# Editing a minibinder against a VRR-NUC domain-containing protein

The target is a VRR-NUC domain-containing protein from Bacteroidales.

Target sequence: MRYKKPELIKQLERALLEQKRLKYPNIPDECLAPITHTDKTANGLTKAIIAFIKLRGGQAERITSSGRVIQHRGRATYIPGTSTNGTADISATIKGRSVKIEVKIGADRQSPAQIAYQKAIEKAGGLYVIAKDFTTFCAWYRKMYN

Starting binder: MDEEMTNEEEIRFLRRQIRRISRILKFLRREKRRAKREGNEGLYQEYKDFIEHQEDKKRNLEEIVEDLKKQ

This is the structural model for those sequences.
């Protein structure tokens, strides 16, 4: 199957490279290897969306499904990951709004758990978006935050 | 310009980028050591931070390669 990288992914890559040039002024230009993103896979699209949100000044992070250990007052505390179907793939804050982003590649549909999660987020005043590709996500972003 | 790629073509492209990053890392580590020997703490920290970024970037490309192989 052939994949054509969307122009908006190429624009993201160029913008990220420019940002790195500003951040690392003493690193030789030839060491600033091209930044590569893709929306062909769910993992790739997730990473591209997070990079885009951060580039534009937002906060974004992948929602983990695994538990983790954190330190609190010198004591290790286990924080369980989510094990339920339905949580989104990305949690973000964009211009003061809570945003949850579900990545769906191909013909995937929301499960009942995902629909319930969406309703809870929207009832609480957050935004929920399903991203099937990077171009469509950027169109949603532009509509919401023009 | 033909921008369409099969998975196999994209994997070859990404592996070339991974090899390029590996060569760049060797150079950067040498320059980081030079900055430390010269007492240039600011430059040393800049190289150290950029090296960590490049290592993360290499890992990300390796993940994309593995994702494409599963398709």
């Amino acid at each position: 199957m052939r994949y054509k990288k969307p122009e908006l992914i190429k624009q993201l890559e160029r913008a990220l490279l420019e940002q790195k040039r500003l951040k690392y002024p003493n690193i030789p230009d030839e060491c600033l290897a091209p930044i590569t993103h893709t929306d062909k896979t769910a993992n790739g699209l997730t990473k591209a969306i997070i990079a885009f949100i951060k580039l534009r000044g937002g906060q974004a992070e992948r929602i983990t499904s695994s538990g983790r250990v954190i330190q609190h007052r010198g004591r290790a505390t286990y924080i369980p990951g989510t094990s339920t179907n339905g949580t989104a793939d990305i949690s973000a804050t964009i211009k003061g709004r809570s945003v949850k982003i579900e990545v769906k590649i191909g013909a995937d549909r929301q499960s009942p758990a995902q629909i319930a999660y969406q309703k809870a987020i929207e009832k609480a005043g957050g935004l929920y978006v399903i991203a099937k590709d990077f171009t469509t996500f950027c169109a949603w972003y532009r509509k919401m935050y023009n | 310009m033909d921008e369409e790629m099969t998975n196999e073509e994209e994997i070859r492209f990404l592996r070339r980028q991974i090899r390029r990053i590996s060569r760049i890392l060797k150079f950067l580590r040498r320059e980081k050591r030079r900055a430390k020997r010269e007492g240039n703490e600011g430059l040393y920290q800049e190289y150290k931070d950029f090296i960590e970024h490049q290592e993360d970037k290499k890992r990300n490309l390796e993940e994309i390669v593995e994702d494409l192989k599963k398709q």

All structures and binding outcomes here are computed predictions, not measurements.

## The helical face and its edges

Trial 1 edits the binder from I to F at position 24, which touches target C31, and E to W at position 63, which forms a salt bridge with target K47. Predicted direction of binding: sharply downward. The binder shifts, with F against target E30 and C31 and W grazing target V69. Added bulk or the lost charge pair may be responsible. The starting design remains the reference, which only an improvement replaces.

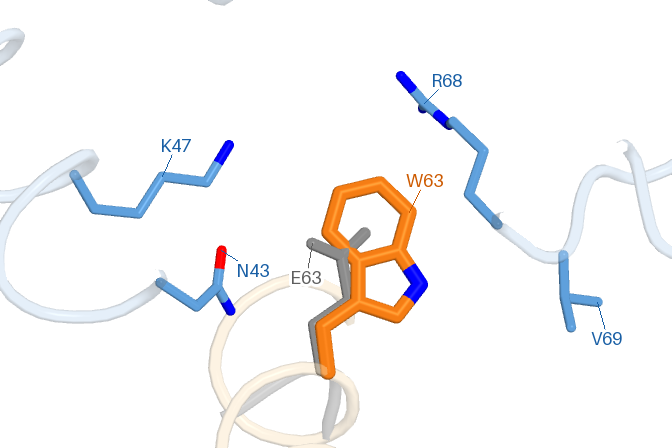
E to W at position 63 near target N43, K47 and V69, with the old binder overlaid on the new pose (old side chain gray, new orange, target blue). Dashes in these pictures mark polar contacts in a single prediction; the discussion ignores those that don't recur across predictions.

Trial 2 makes Q to W at position 17, which grazes target P34, and Y to W at position 47, which rests on target I27. With this pair, predicted binding suffers greatly. The binder cannot be placed reliably, so contacts offer no explanation.

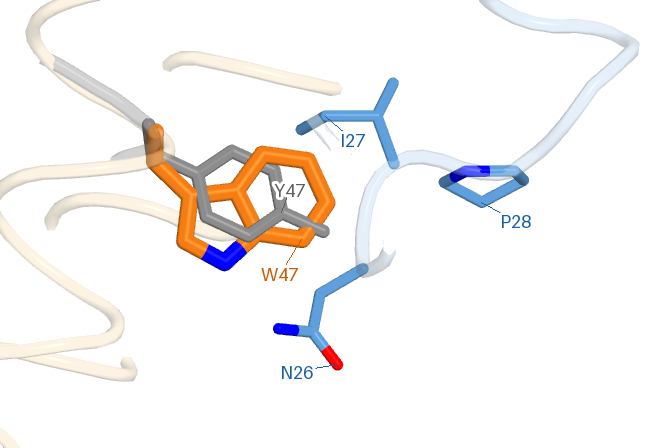
Y to W at position 47, with target N26, I27 and P28.

Trial 3 combines M to E at position 5, N to S at 7, F to A at 50 and E to K at 63. The old residues contact, respectively, target Y3, K40, the Y24/I27/C31/L32 patch and K47. Expected affinity afterward: greatly reduced. No dependable placement emerges. Removing a ring from a nonpolar patch and facing lysine with lysine are both plausible causes.

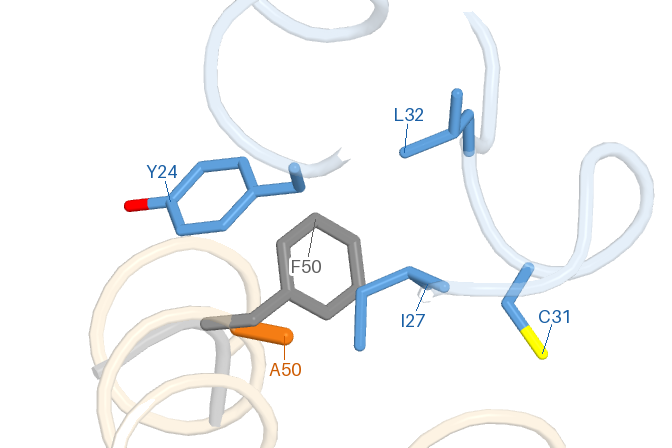
F to A at position 50, overlaid on the earlier pose, with target Y24, I27, C31 and L32.

## Beside target K20

Trial 4 makes H to D at position 53, which lies against target K20. This variant's predicted binding is stronger than the reference's. D forms a salt bridge with that lysine, suggesting that a negative charge suits the site. The edit is carried forward.

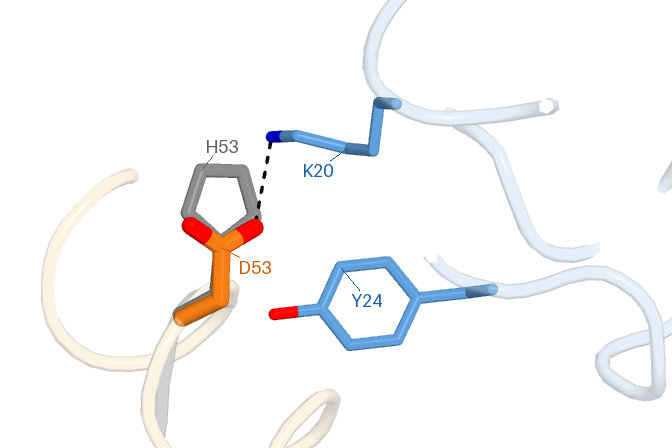
H to D at position 53, with target K20 and Y24.

Trial 5 lengthens that partner of target K20, making D to E at position 53. Computed direction of binding: steeply downward. Yet E pairs with target K20 and K23 and hydrogen-bonds to Y24. These contacts do not explain the loss, but charge alone is evidently insufficient.

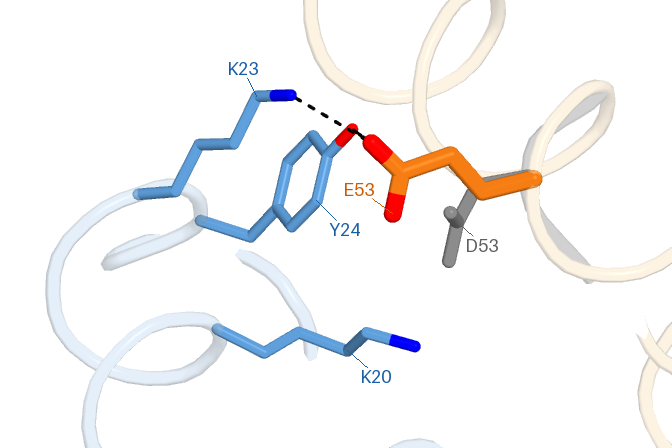
D to E at position 53, with target K20, K23 and Y24.

## The binder's ends and central contacts

Trial 6 makes E to P at position 4, beside target R2 and K4, and I to L at position 64, against target T38. With these edits, predicted binding improves, and both enter the reference. The contacts stay the same and give no reason, though proline may stiffen the binder's opening loop.

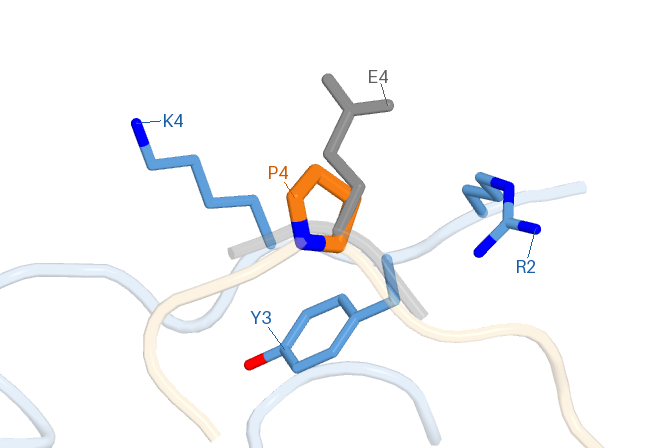
E to P at position 4, with target R2, Y3 and K4.

Trial 7 combines F to M at position 13, F to L at 50, K to R at 57 and E to W at 63. These sit, respectively, by target T36, the nonpolar patch, K20 and the N43/K47 pair. Modelled affinity afterward: reduced. M has no stable partner, L misses target K20 and C31, R keeps a positive charge near target K20, and W touches target K47 without pairing charges. Thinner coverage of the patch and lost polar bonds may both contribute.

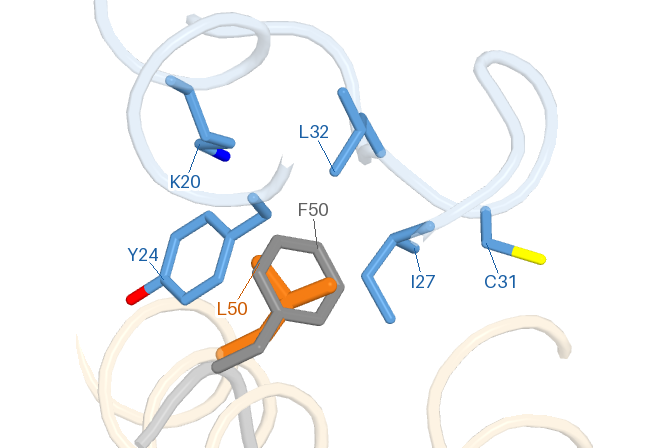
F to L at position 50, with target K20, Y24, I27, C31 and L32.

Trial 8 makes M to W at position 1, which grazes target K10, and Q to M at position 71, which grazes target K40 and T41. The variant's predicted binding is on par with the reference's. W settles against target Y3 and K5, and M against target K40. Chain ends are often mobile, which may limit the value of such contacts.

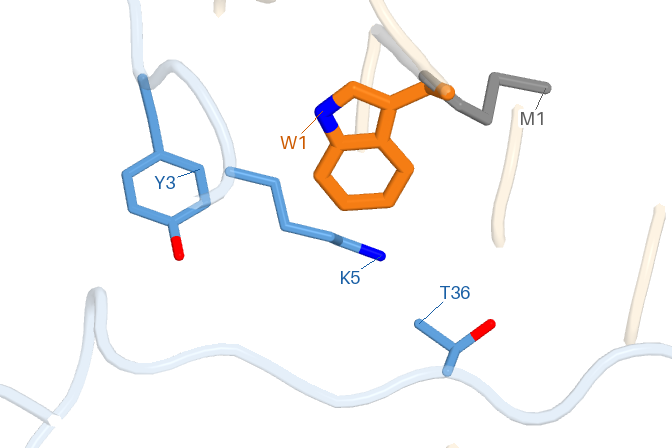
M to W at position 1, with target Y3, K5 and T36.

Trial 9 makes T to N at position 6, which leans on target R2. Predicted change in binding: essentially none. N only brushes target M1 and R2, so the threonine contact seems dispensable.

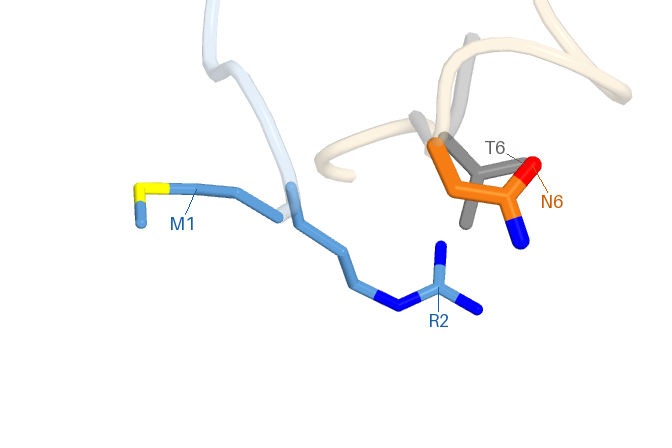
T to N at position 6, with target M1 and R2.

Trial 10 combines M to W at position 1, F to H at 13, Q to E at 17 and K to Q at 57. The first three graze target K10, T36 and P34, respectively, and the fourth lies near target K20. With this set, predicted binding improves, and all four enter the reference. W, H and E make little or no contact, while Q hydrogen-bonds to target K20 and the P34 backbone. Binder D53 now bonds to target Y24. Trading repulsion for hydrogen bonds is a likely reason, although no edit is tested alone.

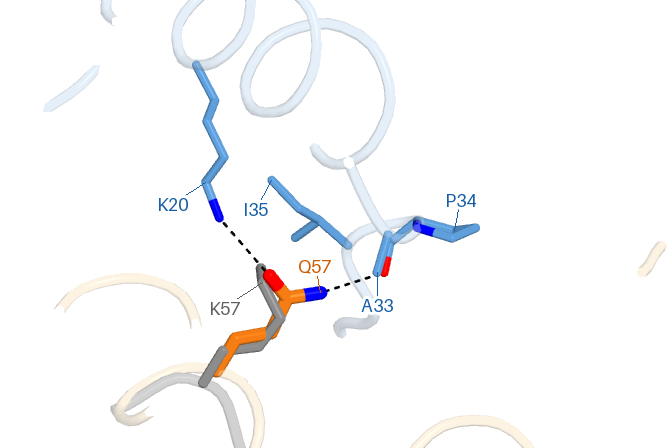
K to Q at position 57, with target K20, A33, P34 and I35.

## Along the binder's second helix

Trial 11 makes N to F at position 60, which hydrogen-bonds to target K47. Expected affinity after the edit: reduced. The ring lies against target G44 and K47, while binder D67 and Q71 lose their bonds to target N43 and K40. Its bulk may disturb this polar stretch.

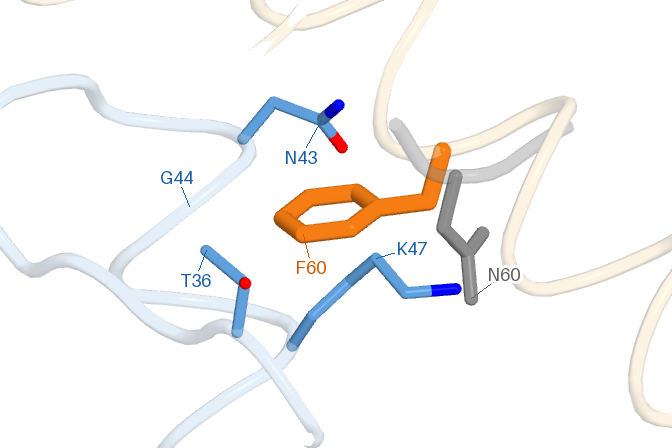
N to F at position 60, with target N43, G44 and K47.

Trial 12 combines Y to K at position 47, N to G at 60, L to Y at 64 and D to E at 67, whose target partners are I27, K47, T38 and N43, respectively. This variant's computed binding roughly matches the reference's. K and G largely lose contact, but Y hydrogen-bonds to target T38, and E to target T41 and N43. Gains may offset losses.

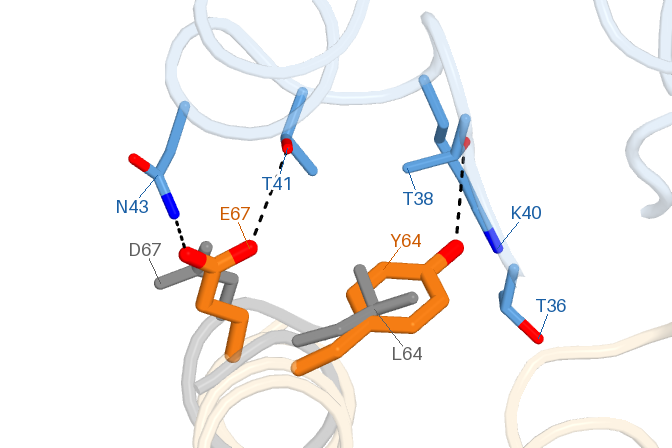
L to Y at position 64 and D to E at position 67, with target T38, T41 and N43.

Trial 13 combines M to W at position 5, E to Y at 46, Y to V at 47 and Q to P at 57. The first bonds to target Y3, the middle two meet the target's Y24 to I27 loop, and the last bonds to target K20 and P34. Predicted direction of binding: downward. W keeps its backbone bond, Y loses one bond to target N26, V loses contact, and P makes neither of glutamine's bonds. Proline may also distort the helix.

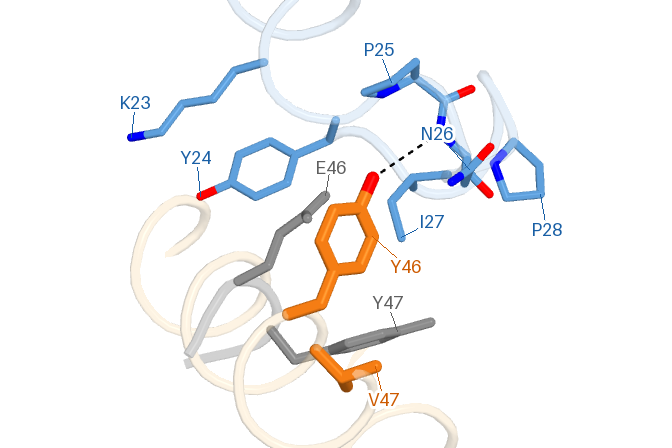
E to Y at position 46 and Y to V at position 47, with target Y24, N26 and I27.

Trial 14 combines N to S at position 7, Q to K at 57, E to P at 63 and L to A at 68. Their respective target neighbours are K40, K20/P34, N43/K47 and, loosely, K40/T41. Here predicted binding suffers severely. The binder moves, and none of the four holds a lasting contact. Renewed repulsion from target K20 and a proline within the helix are likely contributors.

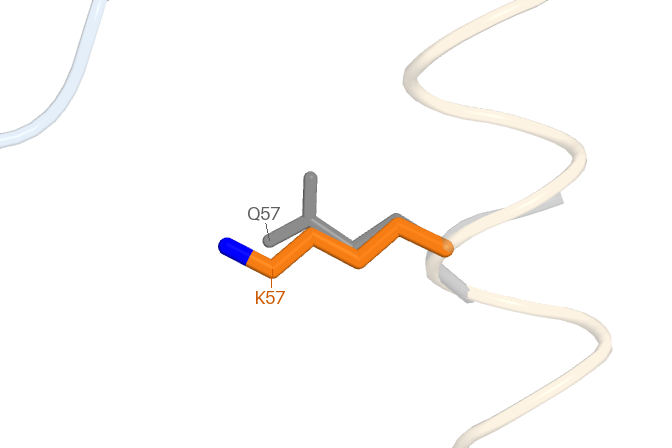
Q to K at position 57, with the old binder overlaid on the new pose.

Trial 15 makes N to Y at position 7 and D to Y at position 53, which hydrogen-bond to target K40 and Y24, respectively. Modelled affinity afterward: reduced. The rings lie against target K40 and K20, and binder Q54 and Q57 lose their bonds to target K20. Tyrosine at 53 may crowd that network.

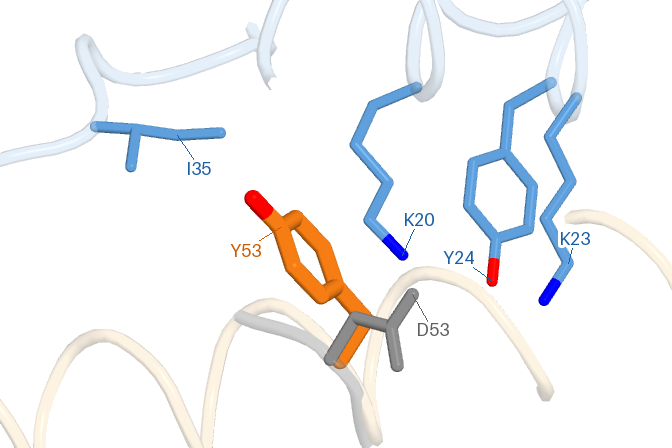
D to Y at position 53, with target K20, K23 and Y24.

## Around target K40

Trial 16 makes Q to M at position 71 alone, where glutamine now touches target K40 and bonds to its backbone. This variant's expected binding is level with the reference's. M keeps the contact without the hydrogen bond, which therefore seems to add little.

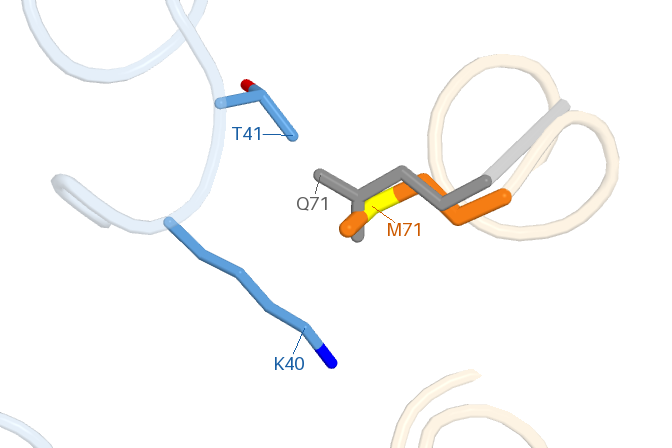
Q to M at position 71, with target K40 and T41.

Trial 17 makes E to Q at position 9, salt-bridged to target R2, and L to N at position 68, which brushes target K40 and T41. Predicted change in binding: none to speak of. Q hydrogen-bonds to target R2 and N to target K40, so neutral polar groups appear adequate here.

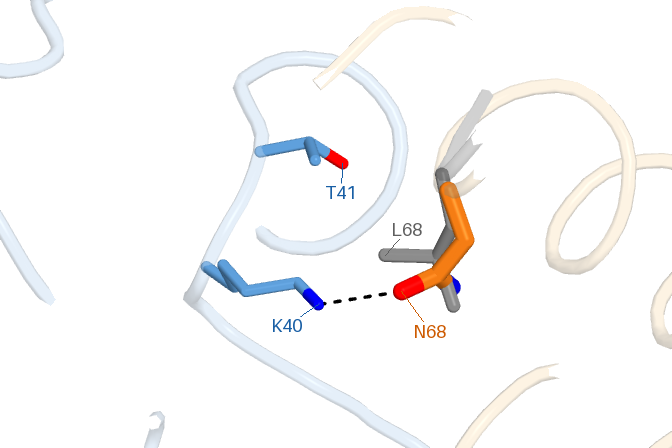
L to N at position 68, with target K40 and T41.

## The nonpolar patch and its rim

Trial 18 combines E to Q at position 46, Y to W at 47, F to Y at 50 and Q to V at 54. The first three surround target I27, and the last bonds to target K20. With these edits, predicted binding suffers. Q loses the backbone bond to target N26, W stays on target I27, Y bonds to the backbone of target C31 and A33, and V touches target A33. Binder positions 54 and 57 both release target K20. That loss, or the cost of burying a hydroxyl, may outweigh the new bonds.

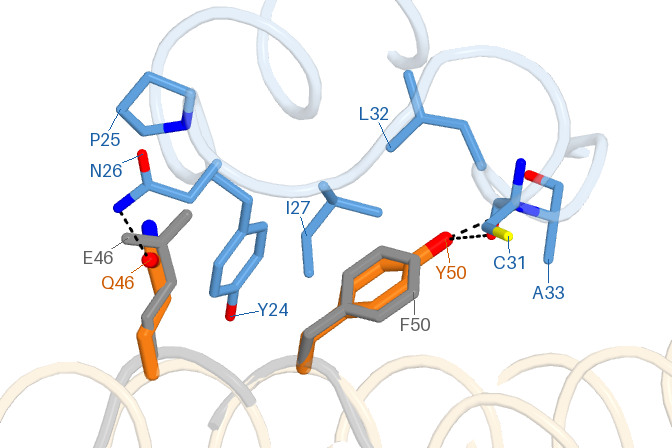
F to Y at position 50 and E to Q at position 46, with target Y24, N26, I27, C31 and A33.

Trial 19 makes Q to M at position 54 and N to E at position 60, which bond to target K20 and K47, respectively. The variant's predicted binding is comparable to the reference's. M merely grazes target C31 and A33, and E grazes target K47, suggesting that neither original bond is essential.

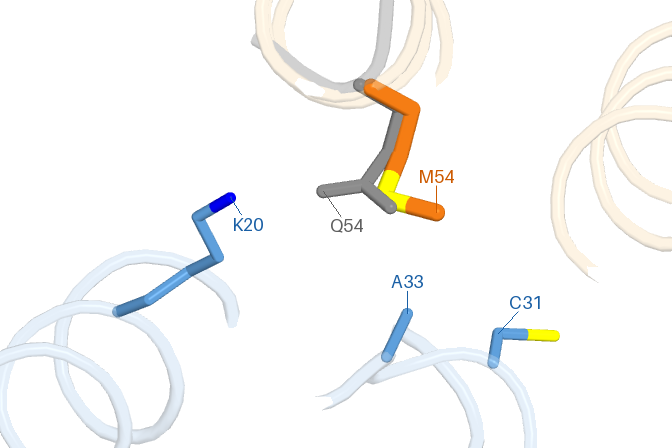
Q to M at position 54, with target K20, C31 and A33.

## The whole interface

The best design comes from trial 10 and is predicted to bind far better than the start. It carries binder W1, P4, H13, E17, D53, Q57 and L64.

Final binder: WDEPMTNEEEIRHLRREIRRISRILKFLRREKRRAKREGNEGLYQEYKDFIEDQEDQKRNLEELVEDLKKQ

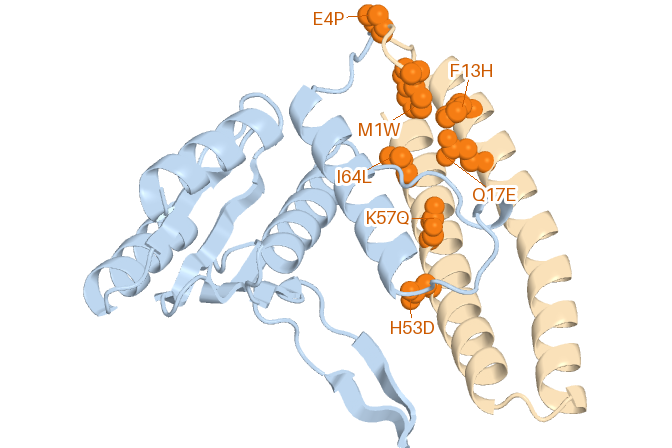
The final complex, with the target pale blue, the binder pale orange and side chains that differ from the start as orange spheres.

The predictions favor a nonpolar centre with a polar rim. Binder F50 covers target Y24, I27, C31 and L32, flanked by binder I24, E46 and Y47. Every variant replacing F50 fares worse, though always with other edits present. Beside target K20 and Y24, the clearest preference is for a short acidic side chain, D at position 53, with a neutral hydrogen-bonding Q at 57 as its likely complement. Binder E63 appears to suit target N43 and K47, while positions 6 and 71 tolerate the edits tried.

The predictions argue directly against E at position 53 and F at position 60. Less directly, they disfavor a ring at 53, a positive charge at 57, loss of the acid at 63 and proline within the second helix. Extra contacts alone do not ensure better predicted binding.